Target, the bacterial ferric uptake regulation protein: MIYKDGLIGQLKEKGLKITPQRLAIIDALVEHSEAHPGATLIYEAASKKARRISLSTVYATLKEFSENGLIRQLEFDRMENRYDVDLSDHVNLICNRCGKIFDYAIPASLEPRDIARKSGFVVTETRLEFHGYCRDCLKRSD

Starting design, a 64-residue minibinder: GISRLTLILPDGAKVTLDIKKGKIIKLKSSKYTKRRIRFNPKKNEYKIILKMKDMKIIIILKLQ

Here is the predicted structure of the unmutated complex.
Amino acid sequence: MIYKDGLIGQLKEKGLKITPQRLAIIDALVEHSEAHPGATLIYEAASKKARRISLSTVYATLKEFSENGLIRQLEFDRMENRYDVDLSDHVNLICNRCGKIFDYAIPASLEPRDIARKSGFVVTETRLEFHGYCRDCLKRSD
Amino acid sequence: GISRLTLILPDGAKVTLDIKKGKIIKLKSSKYTKRRIRFNPKKNEYKIILKMKDMKIIIILKLQ
């Protein structure tokens, strides 16, 4: 899979060891990528693949992967954080009430321009997150 | 000089960045009254946070 090979390659480039626990977490991240999994789901899936994974190890590993740019952390105020393995340019639409996440492509109007490059401001990745309320949550009772 | 980058968000809002010597020095948006910009040197990325009422928009621009 594109994401799995990419994640393993980035671990090697960062000089991080490839351990059974990290492979299990990577497998869980890739397997559940469309759901934008949180640490709880990753822990449940990774525990089936490798022995002696604790929830604290999952949190530490996801933090390490996010800090090293291998995955993107999507922060929530009142729910557990979620993770996105798709590092390509795209948009996340995030509902702060139900936690539903929708992805779609970055509009061409948001892509880096040559004039920004000439200014010494070279953008290699662009992400956009909209945090709000989905239509269903807006329809809920007054 | 100063270079200007204009981003048009999916909701149609315009966000303008003034750039000098490879750094964002000014952030403008008429729609989003609360605006914040942070740079993370470990990730080499800018995080632009725009707030209005019940909405928050985060724009992440990774450099190099």

The site centred on a target strand running from Thr124 to His131, with its flanking loops and a nearby helix. Strand 6 of the binder paired with this strand through backbone hydrogen bonds, while binder side chains rested against the target's Phe121, Val123, Leu128 and Phe130. All structures and binding outcomes described here were predicted by computer, and none was measured.

Round 1 introduced I57V, which was classed as affinity-enhancing in the prediction. Both isoleucine and valine at this strand 6 position packed against the target's Phe130, so the contacts did not explain the gain. Valine keeps the branching that suits a strand and is one carbon smaller, which may have allowed a better fit beside the ring. This variant became the current lead.

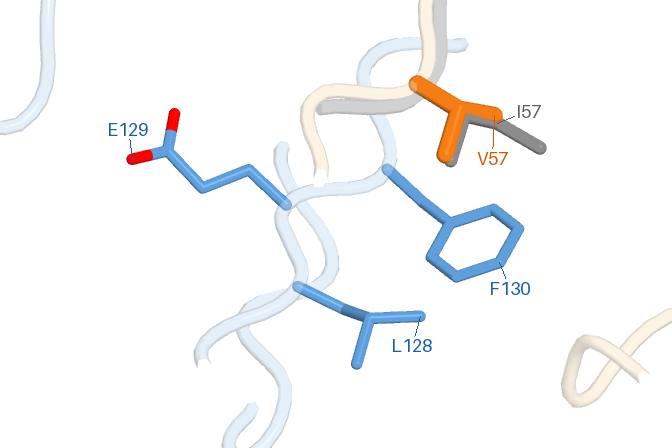
I57V near the target's Leu128, Glu129 and Phe130, with the old side chain in gray, the new one in orange and target residues in blue. These views use one predicted model apiece and draw its polar contacts as dashes; a bond that most other predictions lack is treated as absent in the text.

Round 2 combined I8P, K43H and I59L, and predicted binding was enhanced. In strand 1, Pro8 settled against the target's Ser109, which isoleucine had only grazed. In a binder loop, His43 hydrogen-bonded to the backbone of the target's Glu67 and packed against Glu67 and Asn68, a region that lysine had scarcely reached. Leu59 kept the strand 6 contact with the target's Leu128, while binder Leu63 lost its contact with Val123. The closer peripheral contacts may have helped, but no change could be credited individually. All three were carried forward.

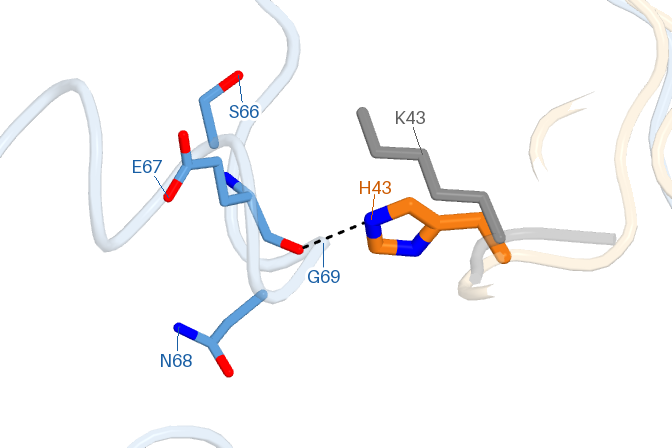
K43H beside the target's Ser66, Glu67, Asn68 and Gly69.

Round 3 tested I60W, and the predicted effect was, in a word, neutral. Trp60 preserved the backbone pairing and packing with the target's Arg127, and its larger ring also reached Glu129. Elsewhere, binder Lys56 lost a salt bridge to the target's Asp77, possibly offsetting the added contact. The current lead was retained.

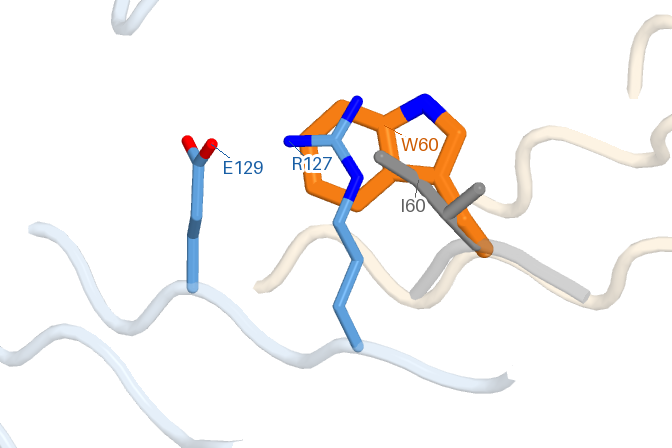
I60W with the target's Arg127 and Glu129.

Round 4 assessed S3G, L7S and Y32W together, and modelled binding was far weaker than that of the current lead. No reliable bound arrangement emerged. Binder Leu7, in strand 1, had packed against the target's Leu110 and Ile115, whereas Ser3 and Tyr32 had only brushed Ser119 and Phe130, respectively. A small polar serine would cover that hydrophobic patch poorly, making L7S a plausible but unproven cause. The set was discarded.

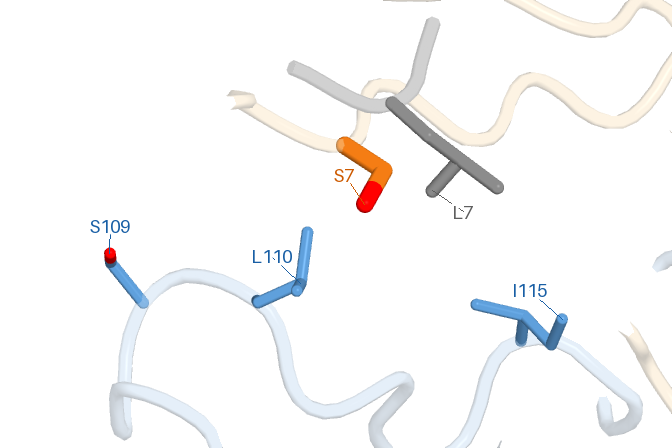
L7S near the target's Ser109, Leu110 and Ile115.

In round 5, G1S, D54S and I60W left the binder's predicted hold on the target tighter. Binder residue 1 had no lasting target contact in either form, and Ser54 packed against the target's Tyr133 as aspartate had. Trp60 again spanned Arg127 and Glu129. Binder Pro8 gained a backbone hydrogen bond to Ser109, while Ile58 lost its packing against Glu129 and Lys56 lost its salt bridge to Asp77. Because I60W alone had been neutral, the gain probably required one or both serines, perhaps together with the tryptophan. This variant became the current lead.

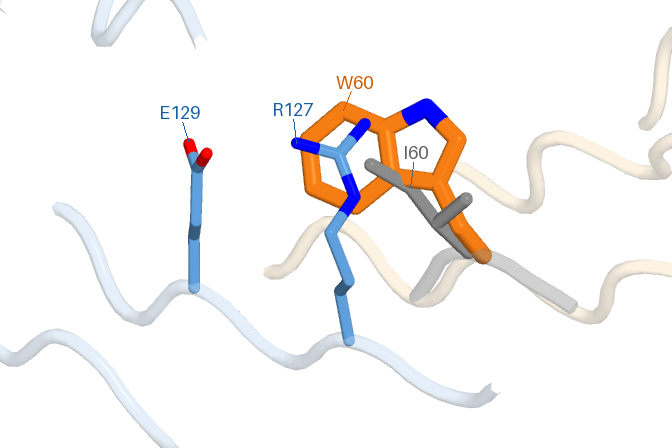
I60W alongside the target's Arg127 and Glu129.

Round 6 evaluated R38K, and the computed effect on binding was neutral. Neither side chain at this strand 4 position engaged the target consistently, and the exchange preserved the positive charge. The change was not kept.

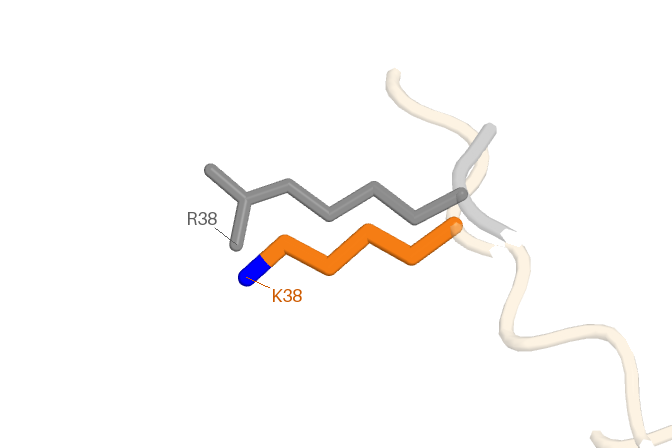
R38K, with no target residue close enough to be drawn.

Round 7 brought together L9I, I24D and L59Q, a set predicted to be strongly affinity-reducing. The complex could not be modelled with confidence. Binder Ile24, in strand 3, had packed against the target's Phe121, and Leu59 against Leu128; Leu9 had only skimmed Leu110 and Phe130. Placing a charge and a polar amide against hydrophobic residues was probably costly, although the contributions were not separated. None was adopted.

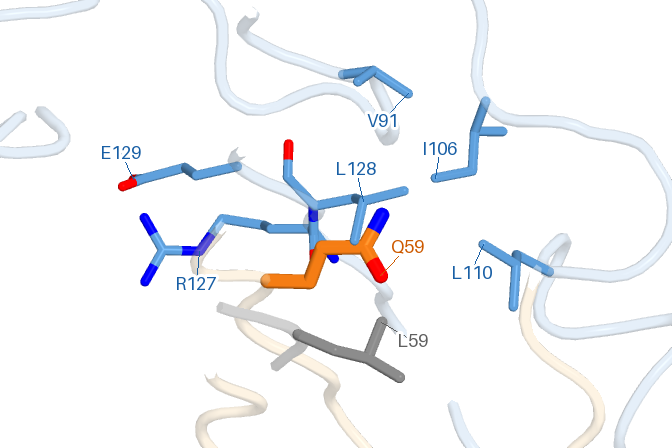
L59Q, with the variant laid onto the earlier design's pose, among the target's Val91, Ile106, Leu110, Arg127, Leu128 and Glu129.

Round 8 made the single change A13S, and predicted binding was greatly diminished. The variant had no dependable docked position. Binder Ala13, in strand 2, had made no persistent target contact, so the interface offered no explanation. The added hydroxyl may have disturbed the binder's own structure near the loop carrying Pro10 and Asp11. Alanine was retained.

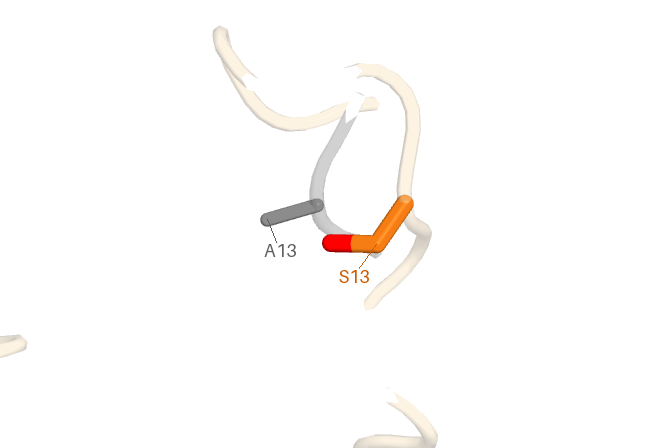
A13S, with the variant laid onto the earlier design's pose and no target residue near enough to be drawn.

Round 9 tested D11S, K56E and V57L, for which the prediction was much worse. Binder Asp11 had packed against the target's Phe130, and serine lost this contact. Glu56 kept the backbone pairing with His131 but no longer packed against it, while Leu57 reached Leu128 as well as Phe130. The binder also lost the hydrogen bond from Pro8 to Ser109 and the contact of Trp60 with Glu129. The wider reach of leucine evidently did not compensate, and the set was rejected.

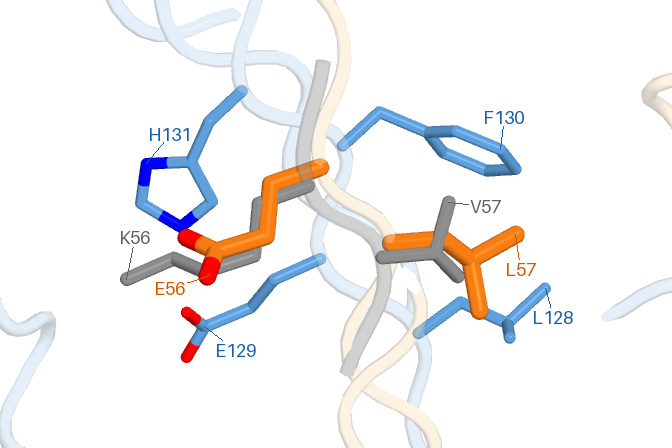
K56E and V57L opposite the target's Leu128, Glu129, Phe130 and His131.

Round 10 assessed the reversion V57I, whose computed binding was weaker than that of the current lead. Both side chains again packed against the target's Phe130. The result agreed with round 1 in a different background, supporting a preference for the smaller residue that the contacts alone did not reveal. Val57 stayed.

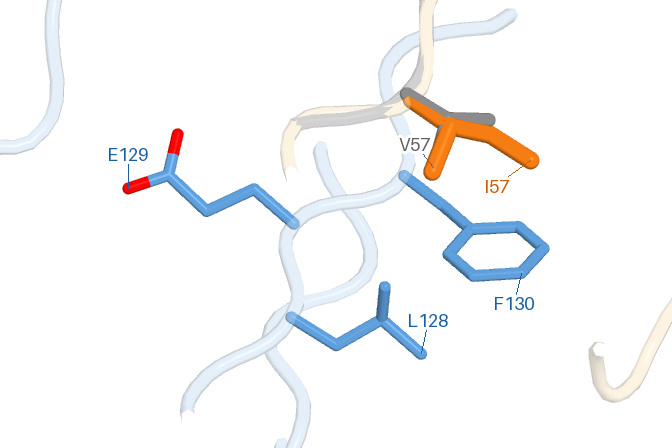
V57I near the target's Leu128, Glu129 and Phe130.

In round 11, P10A, G22L and L61E left the predicted hold far looser. No credible complex was obtained. Binder Pro10 had nestled against the target's Pro107, Leu128 and Phe130, Leu61 had packed against Val123 and Thr126, and Gly22 had lain at the edge of Phe121. Glutamate would put a charge on a largely nonpolar surface, and replacing the proline and glycine could reshape their loops. Any of these might have been responsible, and none was kept.

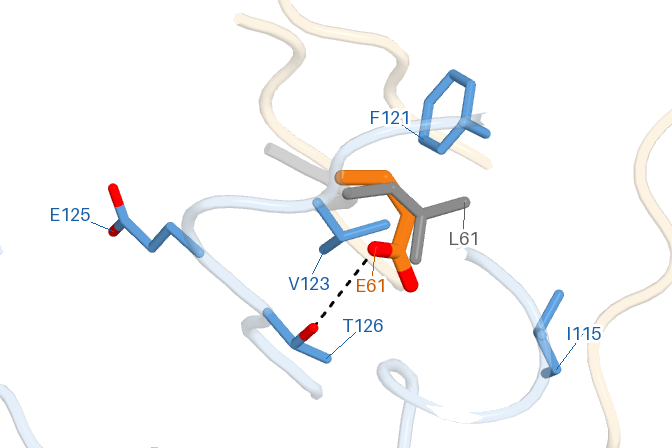
L61E among the target's Ile115, Phe121, Val123, Glu125 and Thr126.

Round 12 evaluated Y32F, I58L and K62L, and the prediction was strongly unfavorable. The binder's placement became uncertain. In strand 6, Ile58 had paired with the backbone of the target's Glu129, and Lys62 with Thr124 and Glu125, also packing against the latter. Loop residue Tyr32 had made only slight contact with Phe130. Leucine can form the same backbone bonds, but it favors strands less than isoleucine and lacks the charge that suits lysine to an acidic neighbor. These explanations remained untested, and the current lead stood.

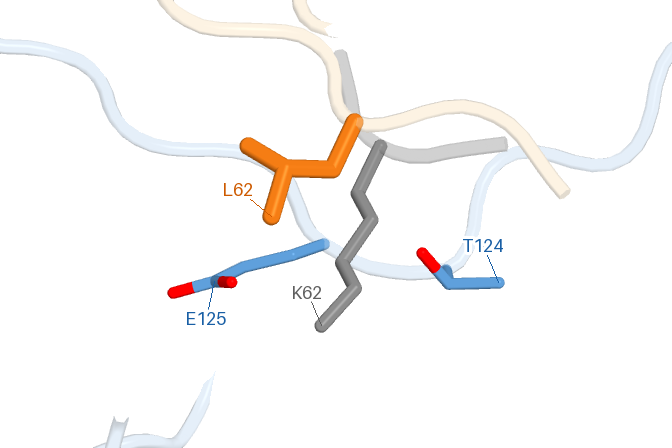
K62L beside the target's Thr124 and Glu125.

Round 13 introduced M55Y, classed as affinity-neutral in the model. Methionine at this end of strand 6 had hardly met the target's His131, whereas tyrosine packed against Gly132 and Tyr133. Binder Ser54 also gained a backbone hydrogen bond to the target's Asn96. Extra contact at this edge brought no clear predicted benefit, and Met55 was retained.

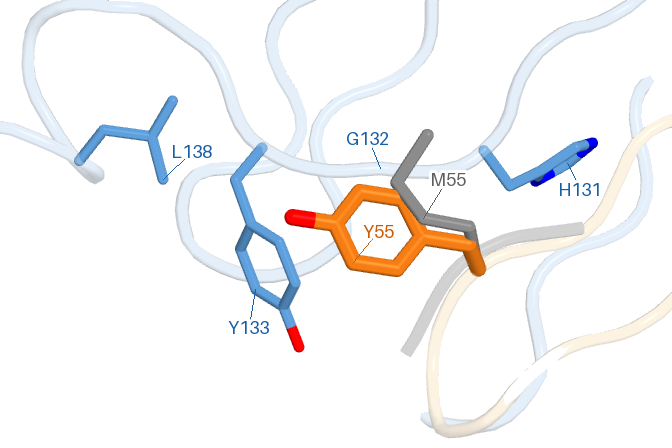
M55Y with the target's His131, Gly132, Tyr133 and Leu138.

Round 14 tested D11S alone, and modelled binding was sharply diminished. The binder's loop aspartate had packed against the target's Phe130, which serine only grazed. This change could therefore have accounted for the result of round 9 by itself. Aspartate often stabilizes turns, so it may have shaped the loop as well as contacting the ring. Asp11 was kept.

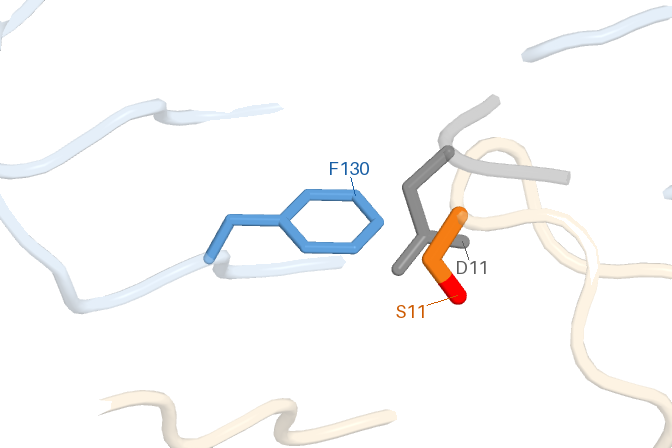
D11S next to the target's Phe130.

Round 15 combined L5F, P8G and H43D, and the predicted outcome was worse. In strand 1, Phe5 packed against the target's Ile115 and Ala116, where leucine had met Ser119. Gly8 kept the backbone hydrogen bond to Ser109 but lost the packing, and Asp43 gave up what had become a faint contact with Glu67, possibly through charge repulsion. Binder Gly22 gained backbone pairing with Ser119 and Leu63 regained Val123, but Leu7 lost Ile115 and Leu61 lost Thr126. The cause was unresolved, and the changes were dropped.

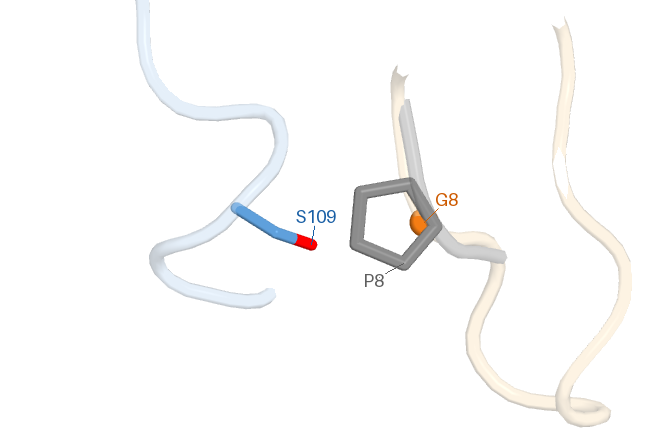
P8G at the target's Ser109.

Round 16 assessed L5I, L9M and L59V, with expected binding far below that of the current lead. Binder Ile5 reached the target's Phe121 as well as Ser119, Met9 made only glancing contacts with Leu110 and Leu128, and Val59 still packed against Leu128. Along strand 6, Ile58 gained packing against Glu129, Leu63 regained Val123, and Trp60 exchanged packing for a hydrogen bond with Glu129. However, Pro8 lost its hydrogen bond to Ser109 and Pro10 lost Pro107, suggesting that this flank of the binder had shifted. The set was not adopted.

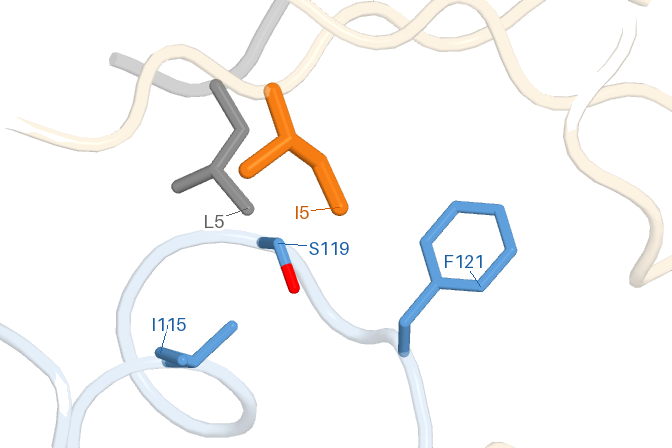
L5I near the target's Ile115, Ser119 and Phe121.

In round 17, L9F, D11T and E45A made the computed hold much looser. Binder Phe9 packed more fully against the target's Leu110, and Thr11 maintained contact with Phe130. Ala45, in strand 5, lost glutamate's marginal contact with Arg127, and Leu61 lost Val123. Together with round 14, this suggested that contact with Phe130 was not all that aspartate supplied, although the accompanying changes prevented a firm conclusion. The current lead was unchanged.

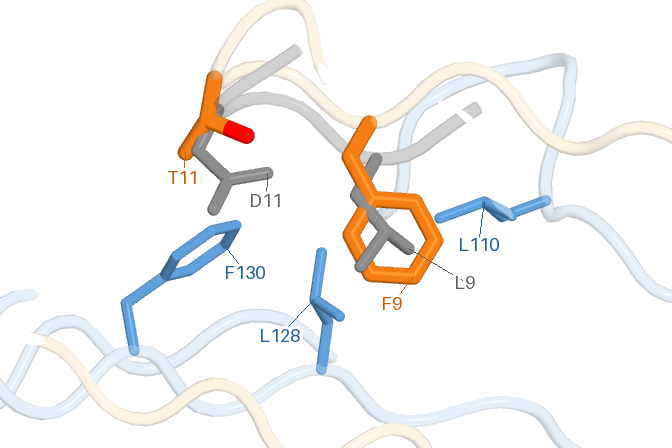
L9F and D11T with the target's Leu110, Leu128 and Phe130.

Round 18 evaluated S1G, L5I and L59I, and the predicted effect was unfavorable. Binder residue 1 still had no stable target contact, Ile5 again added Phe121, and Ile59 kept Leu128. Binder Lys62 gained a salt bridge to Glu125, Ile58 gained His131 and Leu63 regained Val123, but Pro8 lost Ser109 altogether and Pro10 lost Pro107. As in round 16, which also changed positions 5 and 59, gains along strand 6 coincided with losses on the proline flank. The changes were rejected.

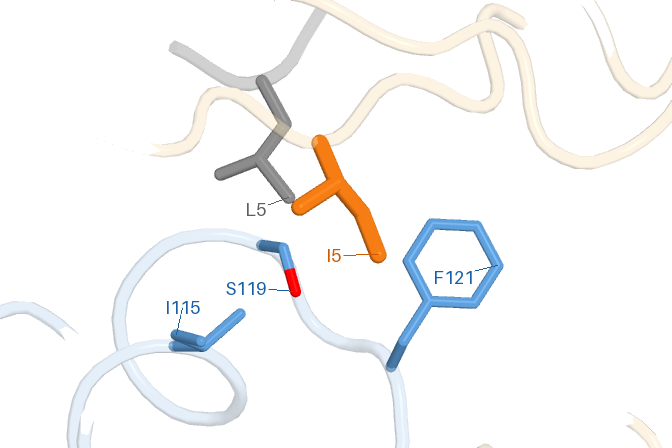
L5I near the target's Ile115, Ser119 and Phe121, with the old binder laid onto the new pose.

The best design overall came from round 5 and carried G1S, I8P, K43H, D54S, I57V, I59L and I60W. Its interface was modelled with confidence, and its predicted binding was far better than that of the starting design.

Final sequence: SISRLTLPLPDGAKVTLDIKKGKIIKLKSSKYTKRRIRFNPKHNEYKIILKMKSMKVILWLKLQ

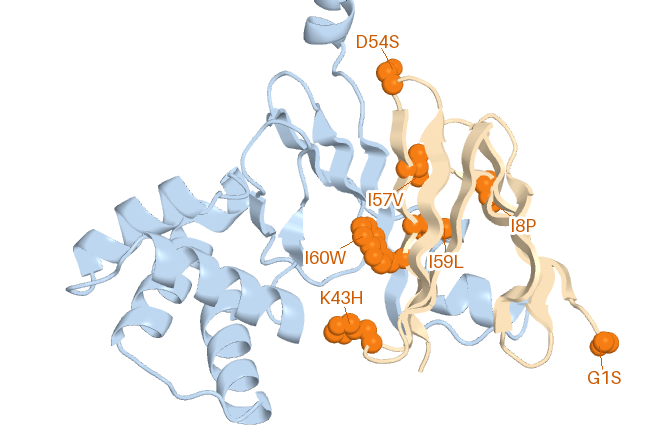
The whole final complex, with the target in pale blue, the binder in pale orange and side chains that differ from the start as orange spheres.

For this target, the predictions favored a binder strand paired with Thr124 through His131 by the backbones of residues 56, 58, 60 and 62. The intervening side chains were hydrophobic: valine rather than isoleucine at 57 against Phe130, leucine at 59 against Leu128, and leucine at 61 against Val123 and Thr126. Binder Ile19, Ile24, Tyr46 and Leu63 covered the target's Phe121. On the flank, the favored design placed Leu7 against Leu110 and Ile115, Pro8 against Ser109, and Pro10 against Pro107, Leu128 and Phe130.

The predictions also favored retaining binder Asp11 and Ala13, since serine at either position was enough to cause a large computed loss. They argued against polar or charged residues at binder positions 7, 24, 59 and 61, although that evidence came only from combined changes. Larger aromatic residues at 55 or 60 added contacts but, on their own, no predicted advantage.